User: A glutamate projects from a helix of this Streptomyces acyl carrier protein, beside a patch of leucines. What does a nanobody need to bind there?

Target: MAVFDPSALLALPHDVSVLRALDVGVRAQILESRLCRTLGRALGVPPAHRIPADRPLRVLGVDSLLALHLKQQLERALRVRTVAHDQLREATLAQLAALLAEEVARPQEAAAAGVAGR

Starting nanobody: QVQLQESGGGLVQPGGSLRLSCAASGFVSSIVSMRWYRQAPGEEREFVAFISSIFGRTNYADSVKGRFTISRDNGKNTLYLQMNSLKPEDTAVYFCVATNDRVRRSWGQGTQVTVSS

Here is the predicted structure of the unmutated complex.
Amino acid sequence: MAVFDPSALLALPHDVSVLRALDVGVRAQILESRLCRTLGRALGVPPAHRIPADRPLRVLGVDSLLALHLKQQLERALRVRTVAHDQLREATLAQLAALLAEEVARPQEAAAAGVAGR
Amino acid sequence: QVQLQESGGGLVQPGGSLRLSCAASGFVSSIVSMRWYRQAPGEEREFVAFISSIFGRTNYADSVKGRFTISRDNGKNTLYLQMNSLKPEDTAVYFCVATNDRVRRSWGQGTQVTVSS
């Protein structure tokens, strides 16, 4: 079983503030890169290799325990409710990064959060 | 590429209920979140409700909280908006919106809801 370090996935609140100031597309790219690196370390993937962002987490070797830890980290860091960890295993890193990029922008200005793609 | 088609609009009396549907087709597996917006004549488009595919999080405009419920049927790639206790101010064209994994938005063509005696 891969060892997951929950403290490395998402950084301190001020890091979230920096992400919030960026264009949503740039924010998504940064979050995807962080998720790929963090999950790669948790799965024991060598640093020279990239985890593909377009495949379900379960195909990348994310088991139920790792998915539960990821879910808990995301809920704590972003103050969100997430789907069951087994549903999370069906998501790709690209999907997760895009959704996190939206969630980072949402707390006070929920009505305005969706206009960037328009 | 995601295509969206809204349905279920119509004329309803104040206090009545209506259920809107939004069928998604194309690259639906890329969808990460969906929303309902509405636009009354002469007004700007207004957010109504949000649902994320991964987080299960929902959010509502204050004007519809407690009356409207957003939900999804993942098996049929269909988004719903259950609208109860309808008021004349809910009269608008309702749009379904999907956001994909590259943070691009797709809009439906809209469905008319009219609340009138």
């Amino acid at each position: 079983m891969a060892v997951f370090d929950p403290s490395a996935l998402l950084a301190l609140p001020h890091d979230v503030s920096v992400l919030r100031a960026l264009d949503v597309g740039v924010r998504a790219q940064i979050l995807e890169s962080r998720l790929c690196r963090t999950l790669g370390r948790a799965l024991g993937v060598p640093p020279a290799h990239r985890i593909p962002a377009d495949r379900p987490l379960r195909v990348l070797g994310v088991d139920s325990l790792l998915a539960l830890h990821l879910k808990q980290q995301l809920e704590r860091a972003l103050r969100v409710r997430t789907v069951a960890h087994d549903q999370l295993r069906e998501a790709t890193l690209a999907q997760l990064a895009a959704l996190l990029a939206e969630e980072v922008a949402r707390p006070q200005e929920a009505a305005a959060a969706g206009v960037a793609g328009r | 590429q995601v295509q969206l088609q809204e349905s279920g609009g119509g004329l309803v009396q104040p206090g009545g209920s209506l259920r809107l549907s939004c069928a998604a087709s194309g690259f639906v597996s890329s969808i990460v979140s969906m929303r309902w917006y509405r636009q009354a004549p002469g007004e700007e488009r207004e957010f109504v409700a949000f649902i994320s595919s991964i987080f299960g999080r929902t959010n509502y405009a204050d004007s519809v909280k407690g009356r409207f419920t957003i939900s999804r049927d993942n098996g049929k790639n269909t988004l719903y908006l259950q609208m109860n206790s309808l008021k004349p101010e809910d009269t608008a064209v309702y749009f379904c919106v999907a956001t994909n994994d590259r943070v691009r938005r797709s809009w439906g063509q809209g469905t008319q809801v009219t609340v009138s005696s």

Model: We can compare each design with the incumbent, the best so far. All structures and binding effects here are computed, not measured. The glutamate is target E102, and nanobody numbering is simply sequential.

User: What does F50Q/R105S do to the nanobody?

Model: F50 in CDR2 grazes target E103, while R105 in CDR3 forms a salt bridge with E102 and lies against G117. Predicted binding is greatly reduced, with no reliable pose. Losing either the ring or the charge could be responsible.

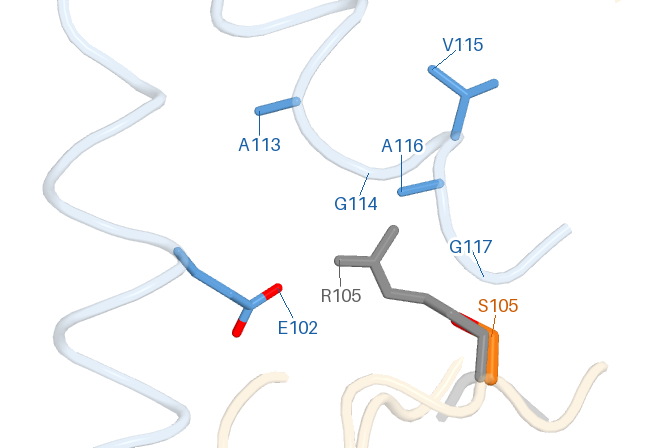
R105S overlaid on the earlier pose near target E102 and G117, with the old side chain gray, the new orange and the target blue. The close-ups each come from a single predicted structure, whose polar contacts are dashed; the text follows the consensus of the predictions, so the two can differ.

User: And D101Y?

Model: D101 in CDR3 rests on target A94 and Q95. The mutation brings a large predicted loss and no dependable pose. Tyrosine may be too bulky against this helix.

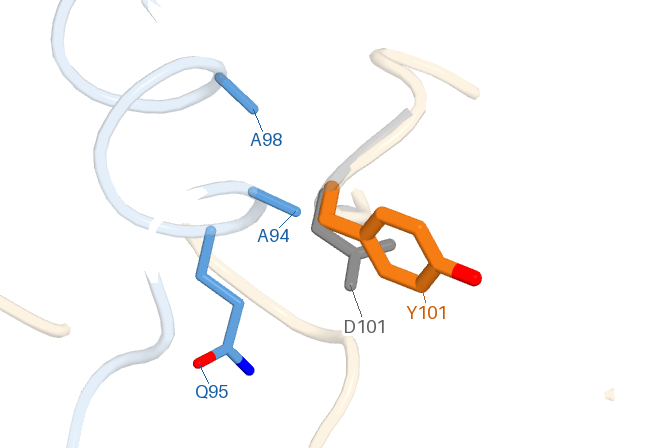
D101Y beside target A94, Q95 and A98.

User: How about F50N/T99L?

Model: Besides F50, this changes T99 in CDR3, which touches target E102. The pair is predicted to be very damaging, leaving the placement uncertain. Leucine may crowd the carboxylate, but its effect is not isolated.

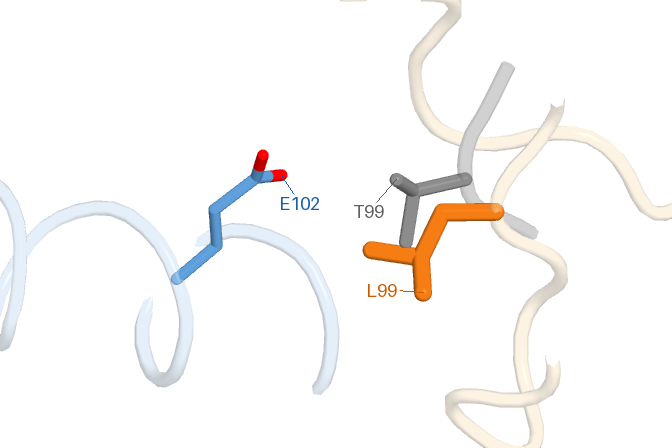
T99L beside target E102.

User: What about N59L/R105N?

Model: N59 in CDR2 only brushes target R106, and R105 bridges to E102. Predicted binding is sharply reduced, and no clear pose emerges. The missing charge is one suspect, the new leucine another.

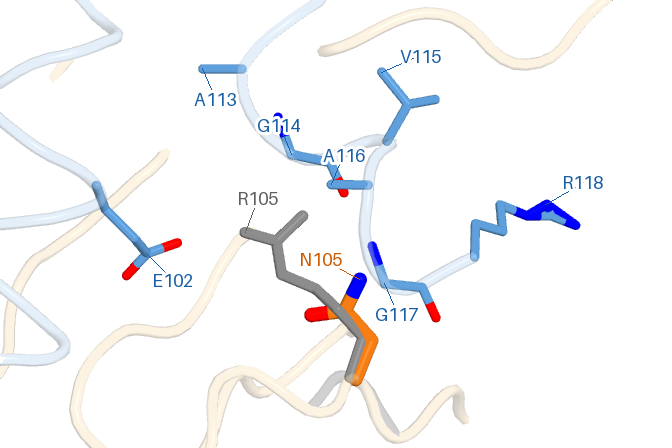
R105N overlaid on the earlier pose near target E102 and G117.

User: And I54G/F55G?

Model: These CDR2 residues share target L96 and L99. I54 also makes a backbone hydrogen bond with V83, and F55 reaches V80, T82, L100 and E103. The predicted loss is large, with no settled pose. Glycines probably leave the hydrophobic patch uncovered and loosen the loop.

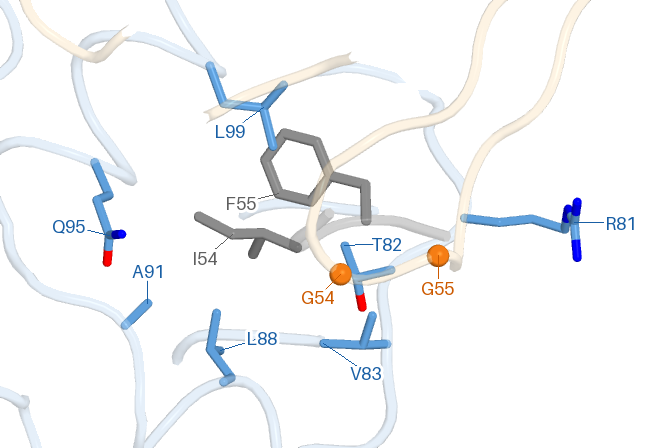
I54G/F55G overlaid on the earlier pose near target V83, Q95 and L99.

User: What happens with R35L?

Model: R35, assigned to CDR1, forms another salt bridge with target E102. Predicted binding is heavily reduced, without a trustworthy pose. Leucine offers the carboxylate no polar partner, which may explain it.

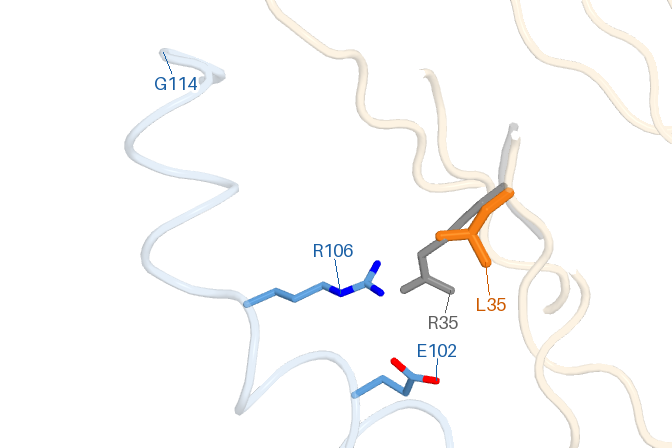
R35L near target E102 and R106.

User: And R35S/R57S?

Model: Along with R35, this replaces R57 in CDR2, which pairs with target E103 but sits near the like-charged R106. Predicted binding is essentially unchanged, so the incumbent stays. In a shifted pose, S57 hydrogen-bonds to E103 and binder R102 gains a salt bridge with target E32, while the backbone bonds to Q95 and V83 disappear. R35 is therefore replaceable in this setting, perhaps because the new contacts compensate.

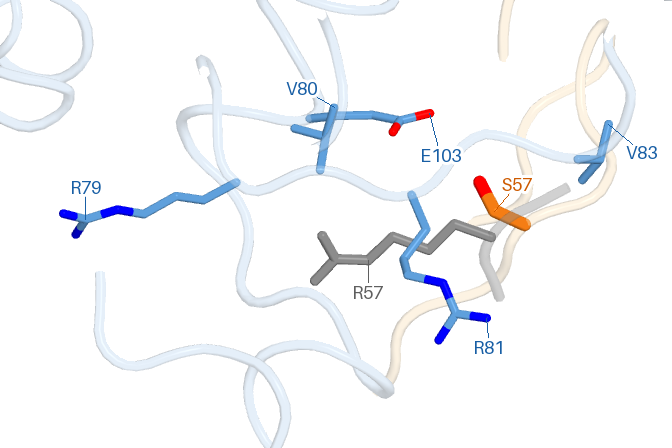
R57S near target V80 and E103.

User: What does I31L/R105G do?

Model: I31 in CDR1 has no steady target contact, while R105 has its E102 bridge. A large predicted loss follows, with no credible pose. Glycine removes charge and adds flexibility, though L31 could also disturb its own loop.

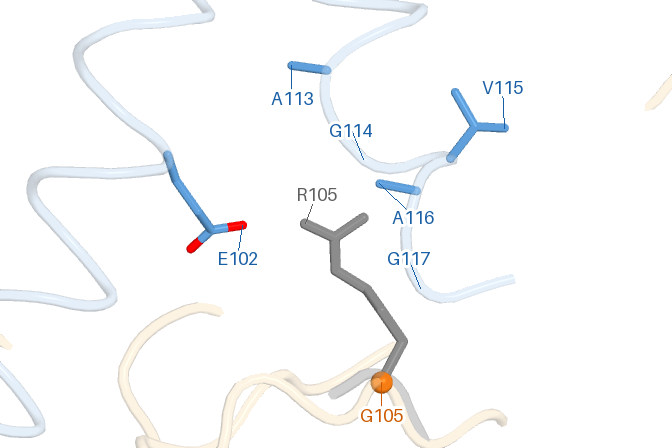
R105G overlaid on the earlier pose near target E102 and G117.

User: And S33D?

Model: S33 in CDR1 hydrogen-bonds to target E102. Predicted binding is reduced, and the pose is unresolved. Aspartate likely puts one negative charge against another.

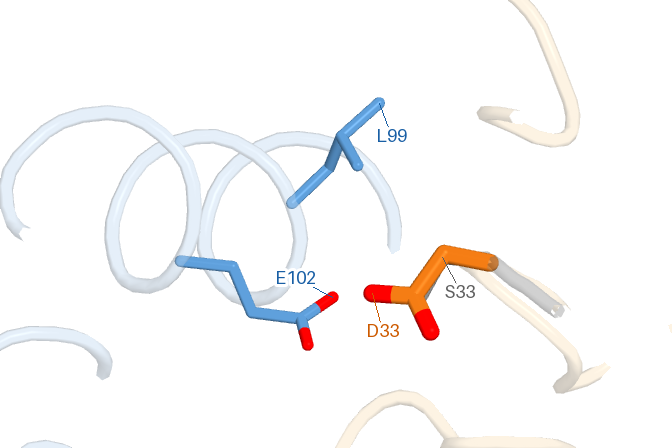
S33D overlaid on the earlier pose near target L99 and E102.

User: How does V32L/V103F fare?

Model: V32 in CDR1 sits against target Q95 and L99, and V103 in CDR3 against V24 and A98. The pair is predicted to be severely damaging, with no convincing placement. Either larger side chain might overfill its space.

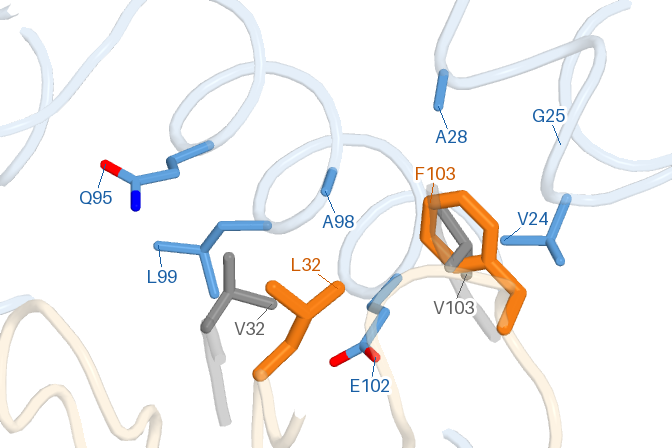
V32L/V103F near target V24, Q95, A98 and L99.

User: What about S53N/I54L?

Model: S53 in CDR2 skims target V83, and I54 lies on Q95, L96 and L99. Predicted binding is improved, making this the incumbent. L54 keeps the V83 backbone bond and nestles against V83, A91 and L99, while N53 makes only light contact. Leucine's shape may fit better. Binder R102 gains the E32 bridge and R105 loses its E102 bridge, so that pairing appears dispensable here.

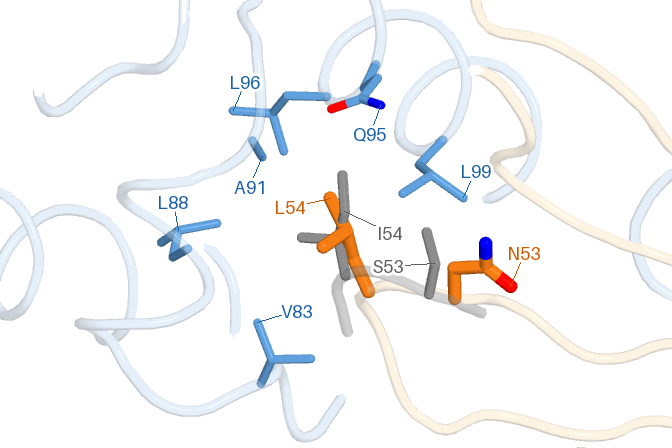
S53N/I54L near target V83, A91 and L99.

User: And L54I, keeping N53?

Model: L54 holds both side-chain and backbone contacts with target V83. The reversal gives a predicted loss, so leucine stays. I54 touches A91, Q95 and L99 but loses the backbone bond. Isoleucine makes that bond alongside S53, so its branching near the backbone may be awkward specifically with N53.

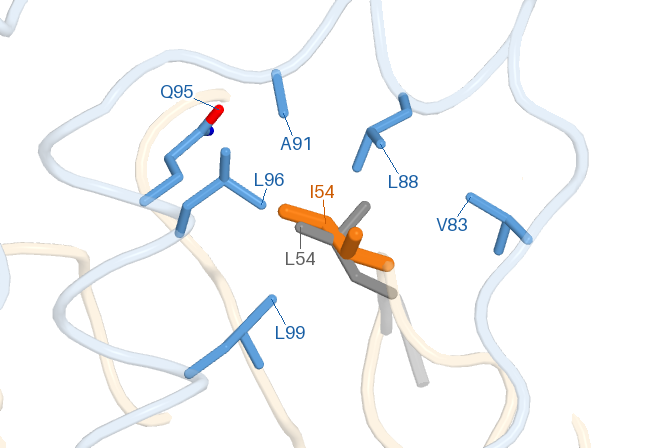
L54I near target V83, A91 and L99.

User: What does S29K/F50Y do?

Model: S29 in CDR1 has a backbone hydrogen bond to target Q95, and F50 now grazes E102. The pair is predicted to be advantageous and is carried forward. K29 keeps the backbone bond, and Y50 leans on A112. These contacts do not reveal which mutation helps.

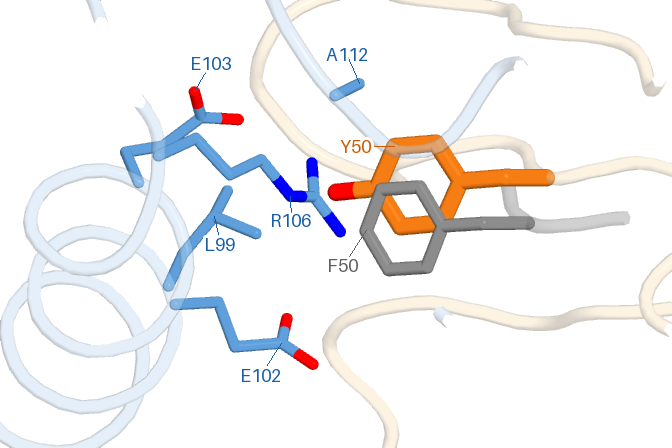
F50Y near target E102 and A112.

User: And N53L/V103W?

Model: N53 lightly touches target V83, while V103 meets V24 and A98. Predicted binding is much reduced, with no reliable pose. As with phenylalanine, a ring at 103 may not fit, though neither is tested alone.

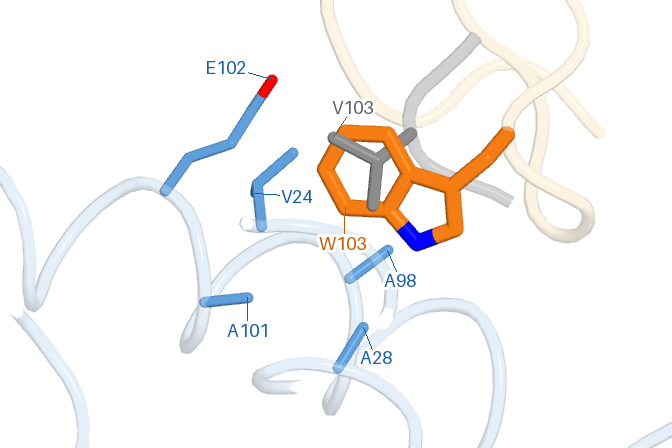
V103W near target V24 and A98.

User: How about K29Y?

Model: K29 holds target Q95 through a backbone bond. The mutation yields a predicted gain and becomes the incumbent. Y29 retains that bond, lies on T92 and hydrogen-bonds to the E90 backbone, plausibly anchoring CDR1 to this target loop. Binder Y50 also gains a hydrogen bond to E102, and R57 one to the L78 backbone.

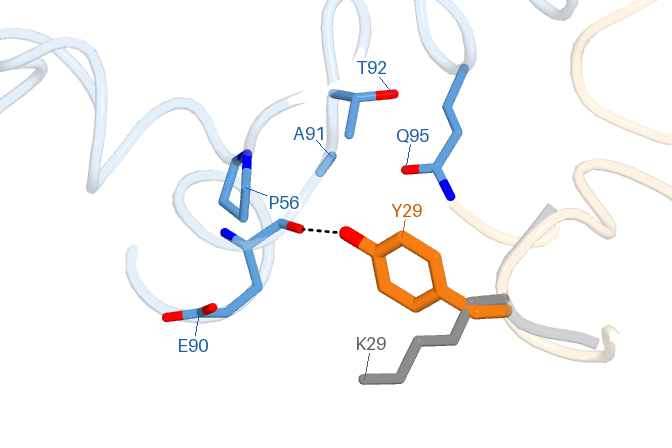
K29Y near target E90, T92 and Q95.

User: And S33L/F55L?

Model: S33 bonds to target E102, and F55 now covers L74, L78, L96, L99, L100 and E103. The predicted loss is large, and no firm pose remains. The pair removes a hydroxyl and shrinks the hydrophobic anchor, and either could matter.

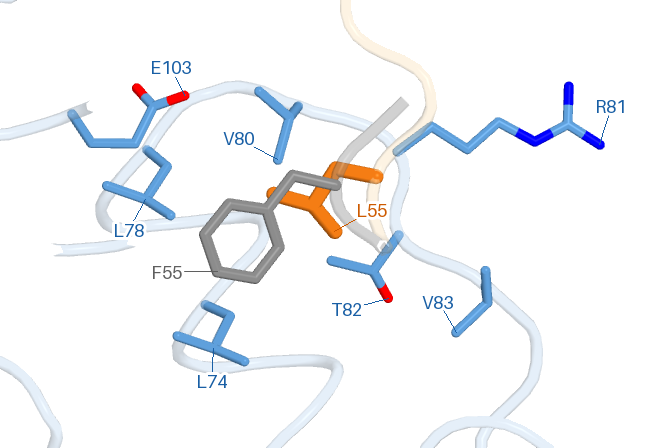
F55L overlaid on the earlier pose near target L74, L78 and E103.

User: Which design is best overall?

Model: It is S29Y/F50Y/S53N/I54L, with a confidently modelled interface and predicted binding greatly improved over the start.

Final nanobody: QVQLQESGGGLVQPGGSLRLSCAASGFVYSIVSMRWYRQAPGEEREFVAYISNLFGRTNYADSVKGRFTISRDNGKNTLYLQMNSLKPEDTAVYFCVATNDRVRRSWGQGTQVTVSS

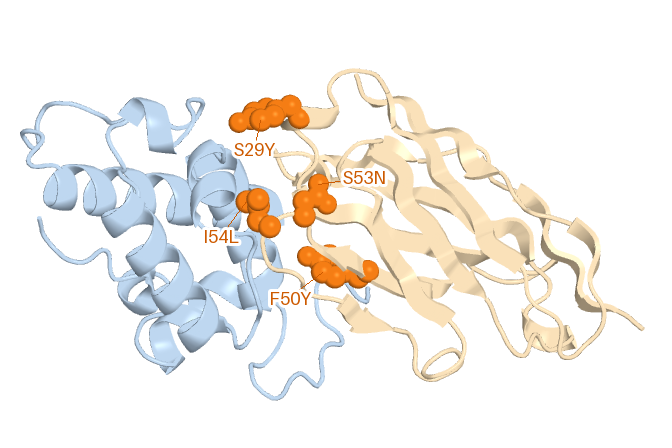
The final complex, with the target pale blue, the binder pale orange and the changed side chains as orange spheres.

User: So what does this target want?

Model: The predictions favor a hydrophobic CDR2 tip, with F55 on the target's leucines and L54 against A91 and L99, its backbone bonded to V83. Target E102 suits polar or positive partners, here binder S33, R35 and Y50. Binder Y29 grips the loop at E90 and T92, while R57 and R102 pair with target E103 and E32.

They also favor keeping V32, D101 and V103 compact against the helices. They disfavor an acid at 33, leucine at 35, tyrosine at 101 and isoleucine at 54 beside N53. Shrinking F55, enlarging V103 or replacing R105 also looks risky, although that evidence comes only from paired mutations.